The target is 2-amino-4-hydroxy-6-hydroxymethyldihydropteridine pyrophosphokinase from Muribaculaceae.

Target sequence: MNRVQHHEAVISLGSNVVEAEAMLREAIARLRLIGSEIVVSQFYNTPDISGSGKVYGNAVLSGVFGLDAVSLQSRCKDIENSMGRRLSSSCVVIDIDIVVFDGEVIRPVDYGREYFTIGMDYIKAGRLLD

Starting antibody Fv, with VH and VL each numbered sequentially: VH: QVQLQESGPGLVKPSETLSLTCTVSGFSVSNANWHWVRQAPGKGLEWLGVIYLDGDTYYNTPFTSRLTISVDTSKNQFSLKLSSVTAADTAVYYCARQEYSGLSHWGQGTLVTVSS VL: EIVLTQSPDFQSVTPKEKVTITCRASQSVSILLHWYQQKPDQSPKLLIKYADILESGIPSRFSGSGSGTDFTLTINSLEAEDAATYYCQQSWGNVSTFGQGTKLEIK

In silico complex, binder last:
Amino acid sequence: MNRVQHHEAVISLGSNVVEAEAMLREAIARLRLIGSEIVVSQFYNTPDISGSGKVYGNAVLSGVFGLDAVSLQSRCKDIENSMGRRLSSSCVVIDIDIVVFDGEVIRPVDYGREYFTIGMDYIKAGRLLD
Amino acid sequence: QVQLQESGPGLVKPSETLSLTCTVSGFSVSNANWHWVRQAPGKGLEWLGVIYLDGDTYYNTPFTSRLTISVDTSKNQFSLKLSSVTAADTAVYYCARQEYSGLSHWGQGTLVTVSS
Amino acid sequence: EIVLTQSPDFQSVTPKEKVTITCRASQSVSILLHWYQQKPDQSPKLLIKYADILESGIPSRFSGSGSGTDFTLTINSLEAEDAATYYCQQSWGNVSTFGQGTKLEIK
């Protein structure tokens, strides 16, 4: 007999719009509604790895969720969509990506990138968002 | 404990290809980013390039046409090939691990001399 | 290319003194600036990441500060074992670079 399982997830957040901090805070607030034991890094900036010249605002969120990976990905997609669609492909209002789920790396393309690793180090160092 | 060990020929002739291997123990080569850094005798550190865990590579500008970094997961190794070497490529070569940010683990270094 | 210029190139220092080393970037690197120590005939050792986060196992007399273009490494009470060459490194760009190094010797 299976109980409702608690799943640990580490989520990467990014926004390259002028209002990036507001977008990050809104996404975090929505994620807090579906998770517990939420820990969020302070915000930081990274360059766009594509070389576009844009600068991302970033955060990493760690938390416990009562959703499996597919369901949590669906909820992250719903949050992205509800926060608005970009007017062009270069505009990222908010990206919400599950990088680690139950200790397993599910997005290796993100795991080794500084837009993720800074947030992991911030959390380890106690550099958290209030 | 994560350990990195460089290996390869200590002497390479001009115009040939310098080939080095870094053997990783205590950690899977598939789970980190891997860098090569060199230091000419009496000089400072020079960053050469990186291979990310997703396979993407980035090379320092002077080396983009001569340098290849690759991973061999079956041997838990990553490697460097530097073609068309000259005496200016004489240096101690270090392999290094980037787990998150910064180069947290380094090999002991291996001297490569380019000489006739 | 992002050039990192360290100052000074060389300093002869007395134990127990405060030592300050600077690193200036040719363009903003935000907080993506790291510090390394290299003793003679040894591999470099990571001291500080992201300008001001002390790596695990590094003595608390070491500290870092700065963001953007101007960064500082401080040794608040120099020990004899701190005689080494110190390097800054930026990881803002896809192509990383090191500063030229600062050599500290004990008087």
């Amino acid at each position: 007999m299976n109980r409702v399982q608690h799943h640990e997830a580490v989520i990467s957040l990014g926004s390259n719009v002028v209002e990036a901090e507001a977008m990050l805070r809104e996404a975090i607030a929505r994620l807090r509604l579906i998770g517990s034991e939420i820990v969020v890094s302070q915000f930081y900036n990274t360059p766009d790895i594509s070389g576009s010249g844009k600068v991302y605002g970033n955060a990493v969120l760690s938390g416990v969720f009562g959703l499996d990976a597919v369901s949590l990905q669906s909820r992250c997609k719903d949050i992205e969509n509800s926060m608005g669609r970009r007017l062009s492909s270069s505009c990222v209002v908010i990206d919400i990506d599950i990088v680690v789920f139950d200790g397993e790396v599910i997005r290796p393309v993100d795991y080794g990138r500084e837009y993720f690793t800074i947030g992991m180090d911030y959390i380890k160092a106690g550099r958290l968002l209030d | 404990q994560v350990q990195l060990q460089e290996s390869g020929p200590g002497l390479v002739k001009p115009s040939e290809t310098l080939s080095l291997t870094c053997t990783v123990s205590g950690f899977s080569v598939s789970n980190a980013n891997w860098h090569w850094v060199r230091q000419a005798p009496g000089k400072g550190l020079e960053w050469l390039g990186v291979i990310y865990l997703d396979g993407d590579t980035y090379y320092n500008t002077p080396f983009t046409s001569r340098l290849t970094i690759s991973v061999d997961t079956s041997k838990n190794q990553f490697s460097l090939k530097l073609s068309s070497v000259t005496a200016a490529d004489t240096a101690v070569y270090y392999c290094a691990r980037q787990e998150y940010s910064g180069l947290s683990h380094w090999g002991q270094g291996t001297l490569v001399t380019v000489s006739s | 290319e992002i050039v990192l210029t360290q100052s000074p190139d060389f300093q002869s220092v007395t134990p127990k003194e405060k030592v300050t080393i600077t690193c200036r970037a040719s363009q903003s690197v935000s907080i993506l600036l790291h510090w390394y120590q290299q003793k003679p005939d040894q591999s470099p050792k990571l001291l500080i990441k992201y300008a001001d986060i002390l790596e695990s196992g590094i003595p608390s007399r070491f500290s870092g500060s700065g963001s953007g273009t101007d960064f500082t490494l401080t040794i608040n009470s120099l020990e004899a074992e701190d005689a080494a060459t110190y390097y800054c490194q930026q990881s803002w760009g896809n192509v990383s670079t090191f500063g030229q190094g600062t050599k500290l010797e004990i008087k």

The structures and binding effects described here are computed predictions, not measurements.

Is the VH D54L variant better than the starting design, worse, or tied? It is predicted to be worse. In CDR-H2, VH D54 rests against target V109 and forms a salt bridge with target R113. Leucine is similar in size but cannot pair with arginine, which may contribute to the loss, though the variant has no reliable pose to confirm this. The starting design remains the baseline, the best design so far, on which each step builds.

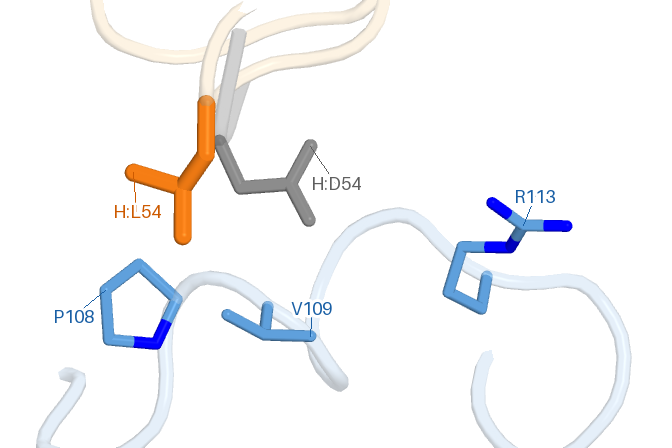
VH D54L beside target P108, V109 and R113, with the old side chain in gray, the new one in orange and target residues in blue. Each close-up shows one of several predicted models, with close polar atoms joined by dashes; some don't hold up in repeat predictions, and the text doesn't count them.

What does VL S91K do to binding? It greatly strengthens predicted binding. The CDR-L3 serine hydrogen-bonds to E114, on a target helix, and lysine turns that contact into a salt bridge. VH Y52 and VH Q98 also gain hydrogen bonds to target E114, while VL Y50 loses one to the backbone of target I118. Giving the glutamate both an opposite charge and more polar partners plausibly explains the gain. VL S91K joins the baseline.

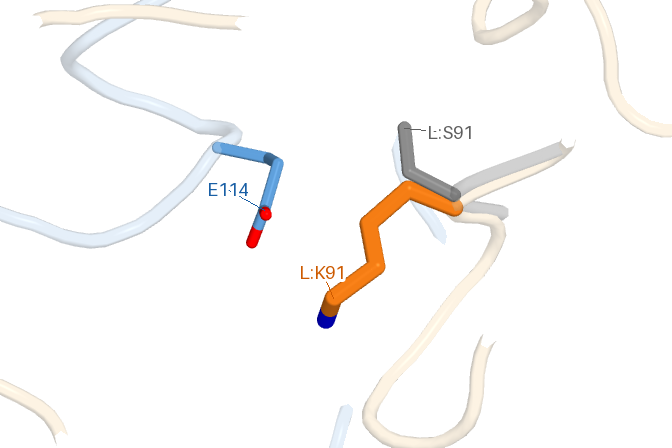
VL S91K beside target E114.

Would ordering VL G93R give you a better binder than you have now? No, you should expect a far worse one. This CDR-L3 glycine only grazes target P47, and the arginine variant cannot be placed on the target with confidence. So faint a contact does not explain the drop. Perhaps the loop needs glycine's backbone freedom, or has no room for a long side chain. The baseline keeps glycine.

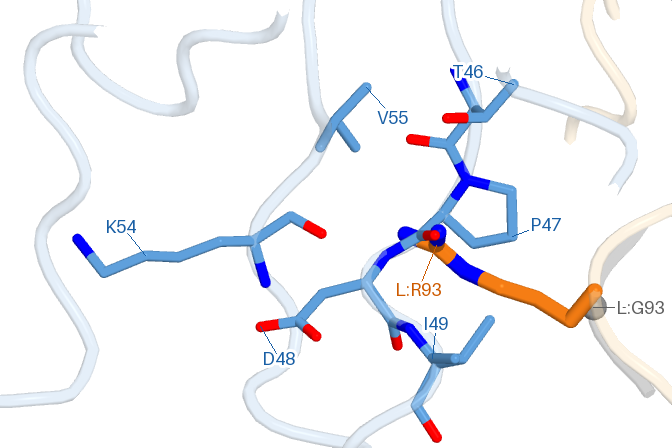
VL G93R laid onto the earlier design's pose, near target T46, P47, D48, I49, K54 and V55.

Does the VL W92V variant retain, exceed or fall short of the baseline's binding? It is predicted to fall far short. The CDR-L3 tryptophan lies across target strand residues N45, T46, P47 and V55. No dependable pose emerges with valine, but a small branched side chain is unlikely to cover the same surface as a broad, flat ring system. Being hydrophobic appears insufficient, and the change is dropped.

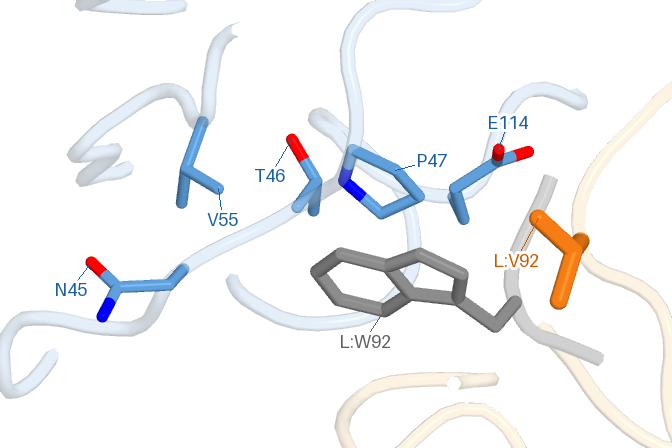
VL W92V with target N45, T46, P47, V55 and E114.

Does VH Y52E enhance binding to the target? No, it sharply reduces predicted binding. This CDR-H2 tyrosine sits against target G112 and R113 and hydrogen-bonds to target E114. Glutamate could in principle pair with the arginine, but it removes the ring and may bring a negative charge close to target E114. Either could hurt, although the variant's position is too uncertain to tell. The baseline is unchanged.

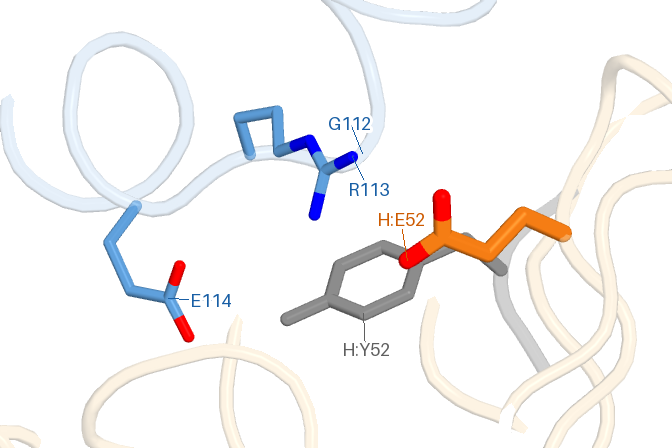
VH Y52E near target G112, R113 and E114.

If the baseline acquires VH Y52F, which way does binding move? Downward, according to the prediction. Phenylalanine preserves the ring's contacts with target G112 and R113, but lacks the hydroxyl that bonds to target E114. VH Q98 also loses its bond to that glutamate, while VL Y50 gains one, and VL W92 slips off target N45. The hydroxyl therefore seems to matter beyond what the ring provides. Tyrosine stays.

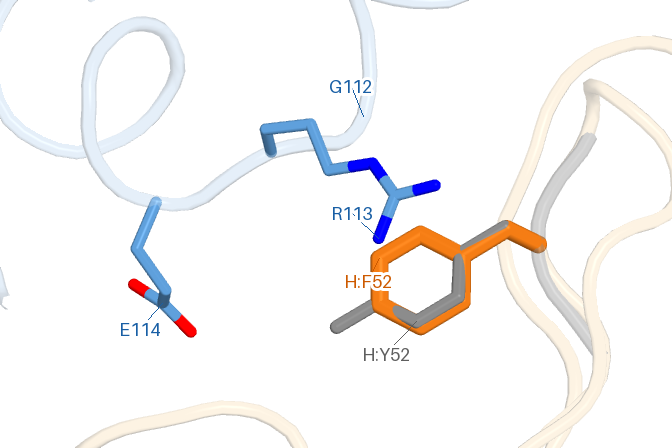
VH Y52F near target G112, R113 and E114.

How would you tag VL W92F: better, worse or a tie? Worse, by a large predicted margin. Where tryptophan spans target N45, T46, P47 and V55, phenylalanine touches only P47. Taken together with the valine result, this suggests that the patch needs the reach of tryptophan's fused rings, which a smaller aromatic cannot supply. The baseline keeps VL W92.

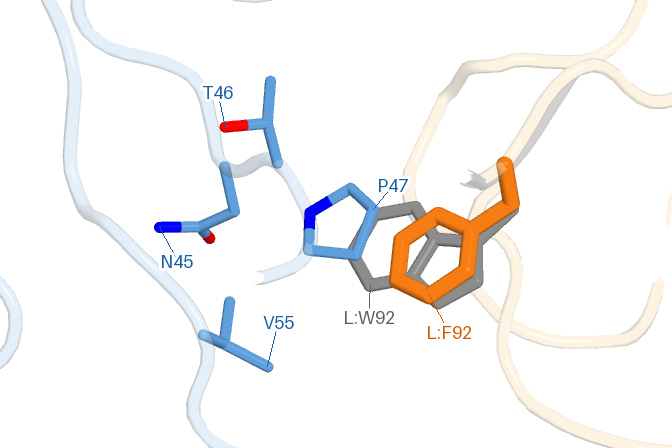
VL W92F with target N45, T46, P47 and V55.

What happens to binding with VH Y58Q? It is predicted to weaken. The CDR-H2 tyrosine hydrogen-bonds to target R113, whereas glutamine makes no lasting contact with the target. VH D54 picks up target P108, but VH Y52 loses contact with target G112, and both VH Y52 and VH Q98 lose their bonds to target E114. VH Y58 may thus help position its neighbours as well as holding the arginine. The change is set aside.

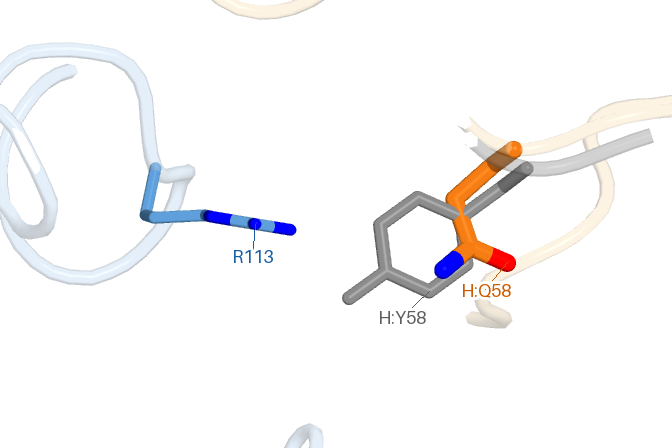
VH Y58Q beside target R113.

Would you get a better binder by ordering VL L32W? No, the prediction is for a much worse one. In CDR-L1, leucine nestles against E114 and I118 on the target helix. With tryptophan, the modelling finds no convincing bound arrangement. A reasonable inference is that this space fits leucine and that a bulkier residue crowds the polar contacts around target E114. Leucine remains in the baseline.

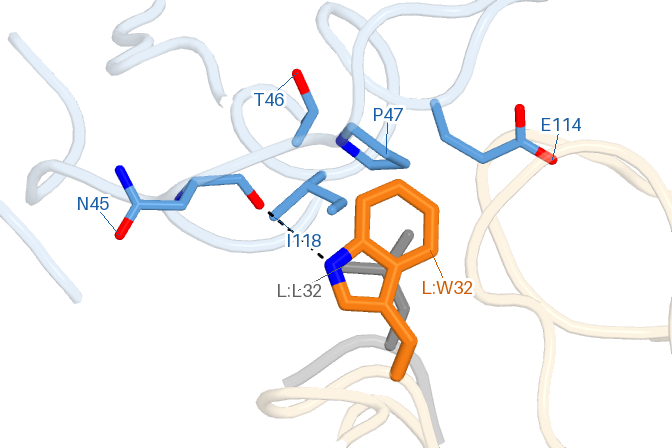
VL L32W with target N45, T46, P47, E114 and I118.

Does VL I53L match the baseline, exceed it or fall short? It exceeds the baseline in predicted binding. The CDR-L2 isoleucine touches target Y122 and A125, while leucine touches target A125 and R127. Nearby, VL Y50 gains contact with target Y122 and a hydrogen bond to target D121, although VL I31 loses target I118. Moving the side chain's branch point may let the loop settle better along the helix. VL I53L is carried forward with VL S91K.

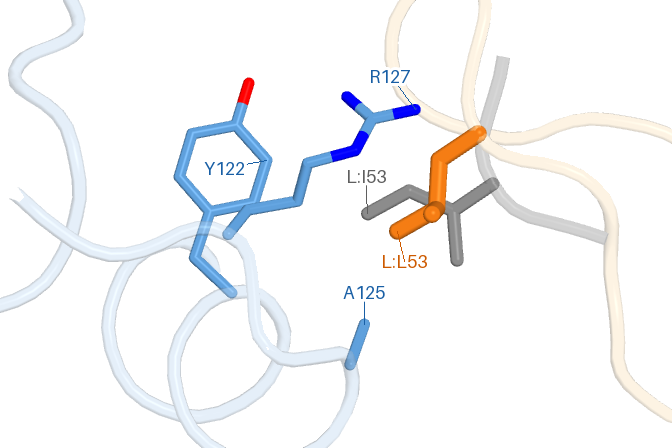
VL I53L near target Y122, A125 and R127.

Does the VL Y50H variant enhance binding? Yes, modelled binding improves. Like tyrosine, the CDR-L2 histidine lies against target I118, D121 and Y122 and hydrogen-bonds to D121. The differences lie elsewhere. VH S101 gains side-chain and backbone hydrogen bonds to target D121, and VL I31 regains target I118. Meanwhile VH L53 loses target P108 and G112, and VH Y100 loses target D121. A smaller side chain may let its neighbours fit the helix better. VL Y50H enters the baseline.

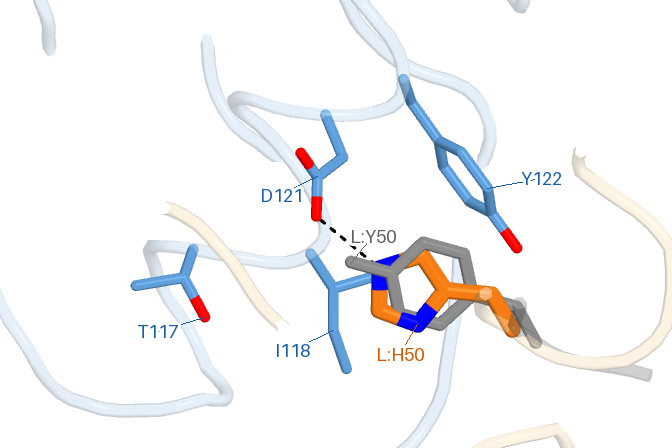
VL Y50H with target T117, I118, D121 and Y122.

Suppose the baseline takes on VL L53F: where does binding go? It is expected to go down. Phenylalanine keeps leucine's contacts with target D121, A125 and R127 and adds target Y122, while VH Y100 gains target K124. However, VL H50 loses its contact with target Y122. The larger ring may intrude on its neighbour, though the contacts do not clearly account for the decline. VL L53 is retained.

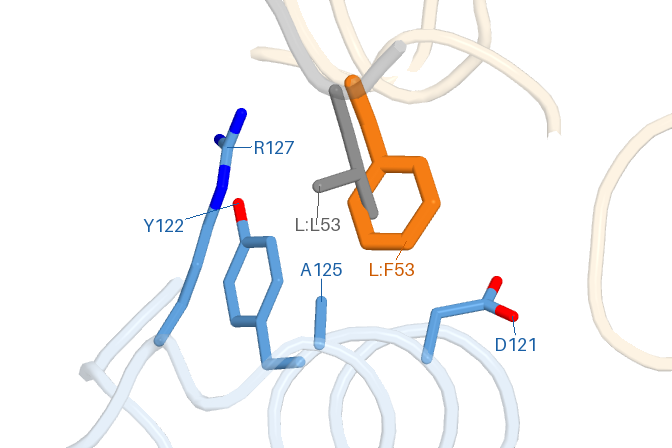
VL L53F near target D121, Y122, A125 and R127.

Is VH T57K better, worse or a tie? This step is a predicted tie. Neither threonine nor lysine at this CDR-H2 position makes a sustained contact with the target, even though the flanking VH D56 and VH Y58 both engage target R113. The side chain probably points away from the interface, where an added charge matters little. The baseline keeps threonine.

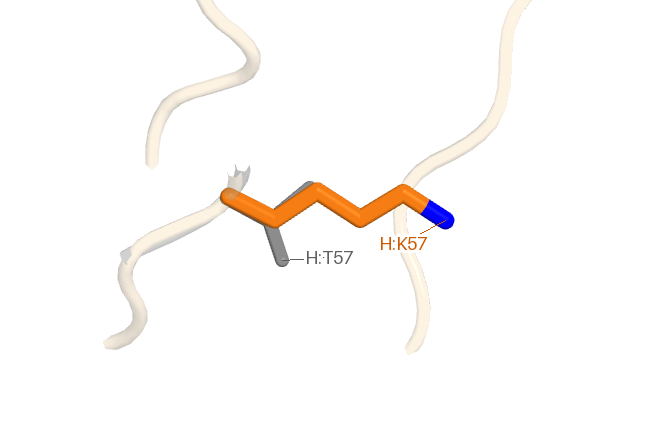
VH T57K, with no target residue close enough to be drawn.

What does VL H50L do to binding? Nothing notable, as predicted binding holds steady. Leucine still touches target I118, D121 and Y122 but cannot hydrogen-bond to D121. VH Y100 gains contact with target D121 and VL L53 with target Y122, while VH S101 loses a hydrogen bond to target T117 and VL D52 loses its backbone bond to target R127. Added packing may offset the lost bonds, suggesting that fit matters more here than polarity. Histidine stays in the baseline.

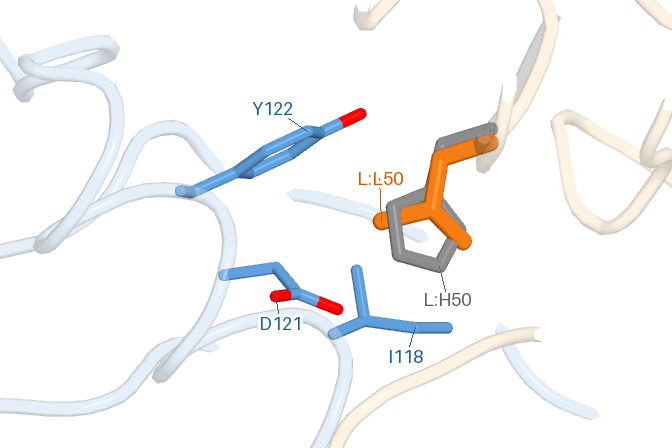
VL H50L with target I118, D121 and Y122.

Would ordering VL D52Y improve on the binder you have? No, it is predicted to bind worse. This CDR-L2 aspartate holds target R127 through a salt bridge and a backbone hydrogen bond. Tyrosine instead leans on that arginine and hydrogen-bonds to target Y122, which VL L53 now also touches. These new contacts apparently do not repay the loss of the charge pair, and the change is not kept.

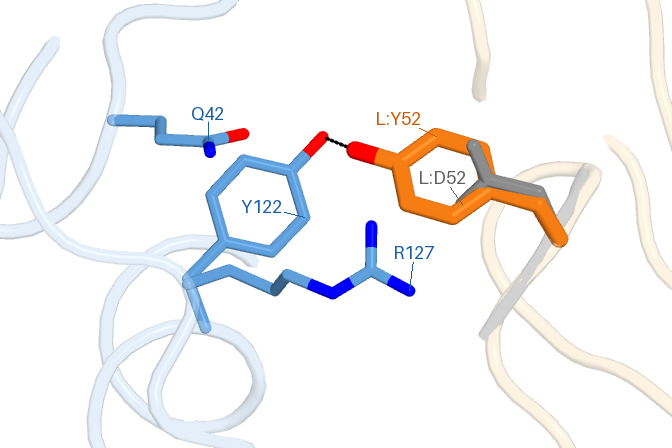
VL D52Y near target Q42, Y122 and R127.

Does VH D54Q exceed, retain or fall short of the baseline's binding? It retains about the same predicted binding. Glutamine keeps the contact with target V109 and adds target P108, but both VH 54 and VH D56 lose their salt bridges to target R113. That arginine now hydrogen-bonds to VL N94 and lies near the like charge of VL K91. The bridge from VH D54 therefore seems dispensable. Leucine's earlier loss may reflect its lack of polarity or its shape, although it was tried on a different baseline. Aspartate stays.

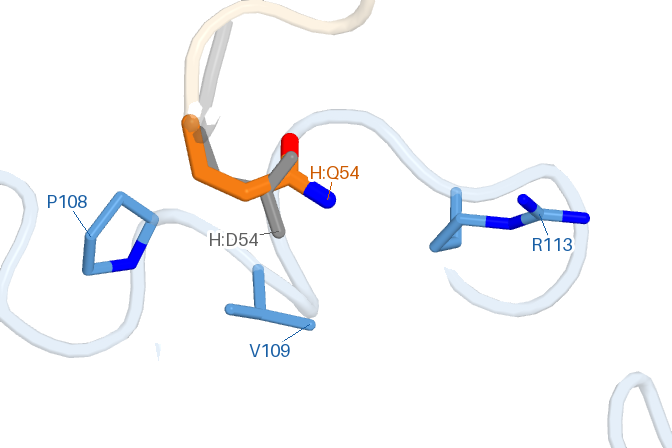
VH D54Q beside target P108, V109 and R113.

The best design overall carries VL S91K, VL I53L and VL Y50H. It is predicted to bind far better than the start, and its interface is modelled with confidence.

Final sequence: VH: QVQLQESGPGLVKPSETLSLTCTVSGFSVSNANWHWVRQAPGKGLEWLGVIYLDGDTYYNTPFTSRLTISVDTSKNQFSLKLSSVTAADTAVYYCARQEYSGLSHWGQGTLVTVSS VL: EIVLTQSPDFQSVTPKEKVTITCRASQSVSILLHWYQQKPDQSPKLLIKHADLLESGIPSRFSGSGSGTDFTLTINSLEAEDAATYYCQQKWGNVSTFGQGTKLEIK

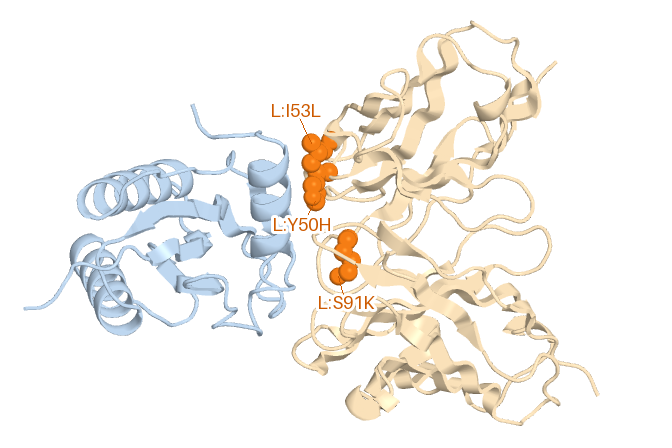
The whole final complex, with the target in pale blue, the binder in pale orange and the side chains that differ from the start as orange spheres.

The predictions favor a binder that surrounds target E114 with complementary partners: lysine at VL 91 for a salt bridge, supported by hydrogen bonds from VH Y52 and VH Q98. At the adjacent target R113, they favor tyrosines at VH 52 and VH 58 and a polar residue at VH 54, where aspartate and glutamine serve about equally. The target strand patch around P47 calls for the broad surface of tryptophan at VL 92.

Along the target helix, moderately sized side chains fare best: leucine at VL 32, histidine or leucine at VL 50, and leucine at VL 53. Just beyond the helix, aspartate at VL 52 supplies the charge partner for target R127.

The predictions argue against shrinking VL W92, replacing VL G93 with arginine, or putting bulky aromatics at VL 32 or VL 53. They also disfavor leucine at VH 54, tyrosine at VL 52, glutamine at VH 58, and removing even the hydroxyl of VH Y52.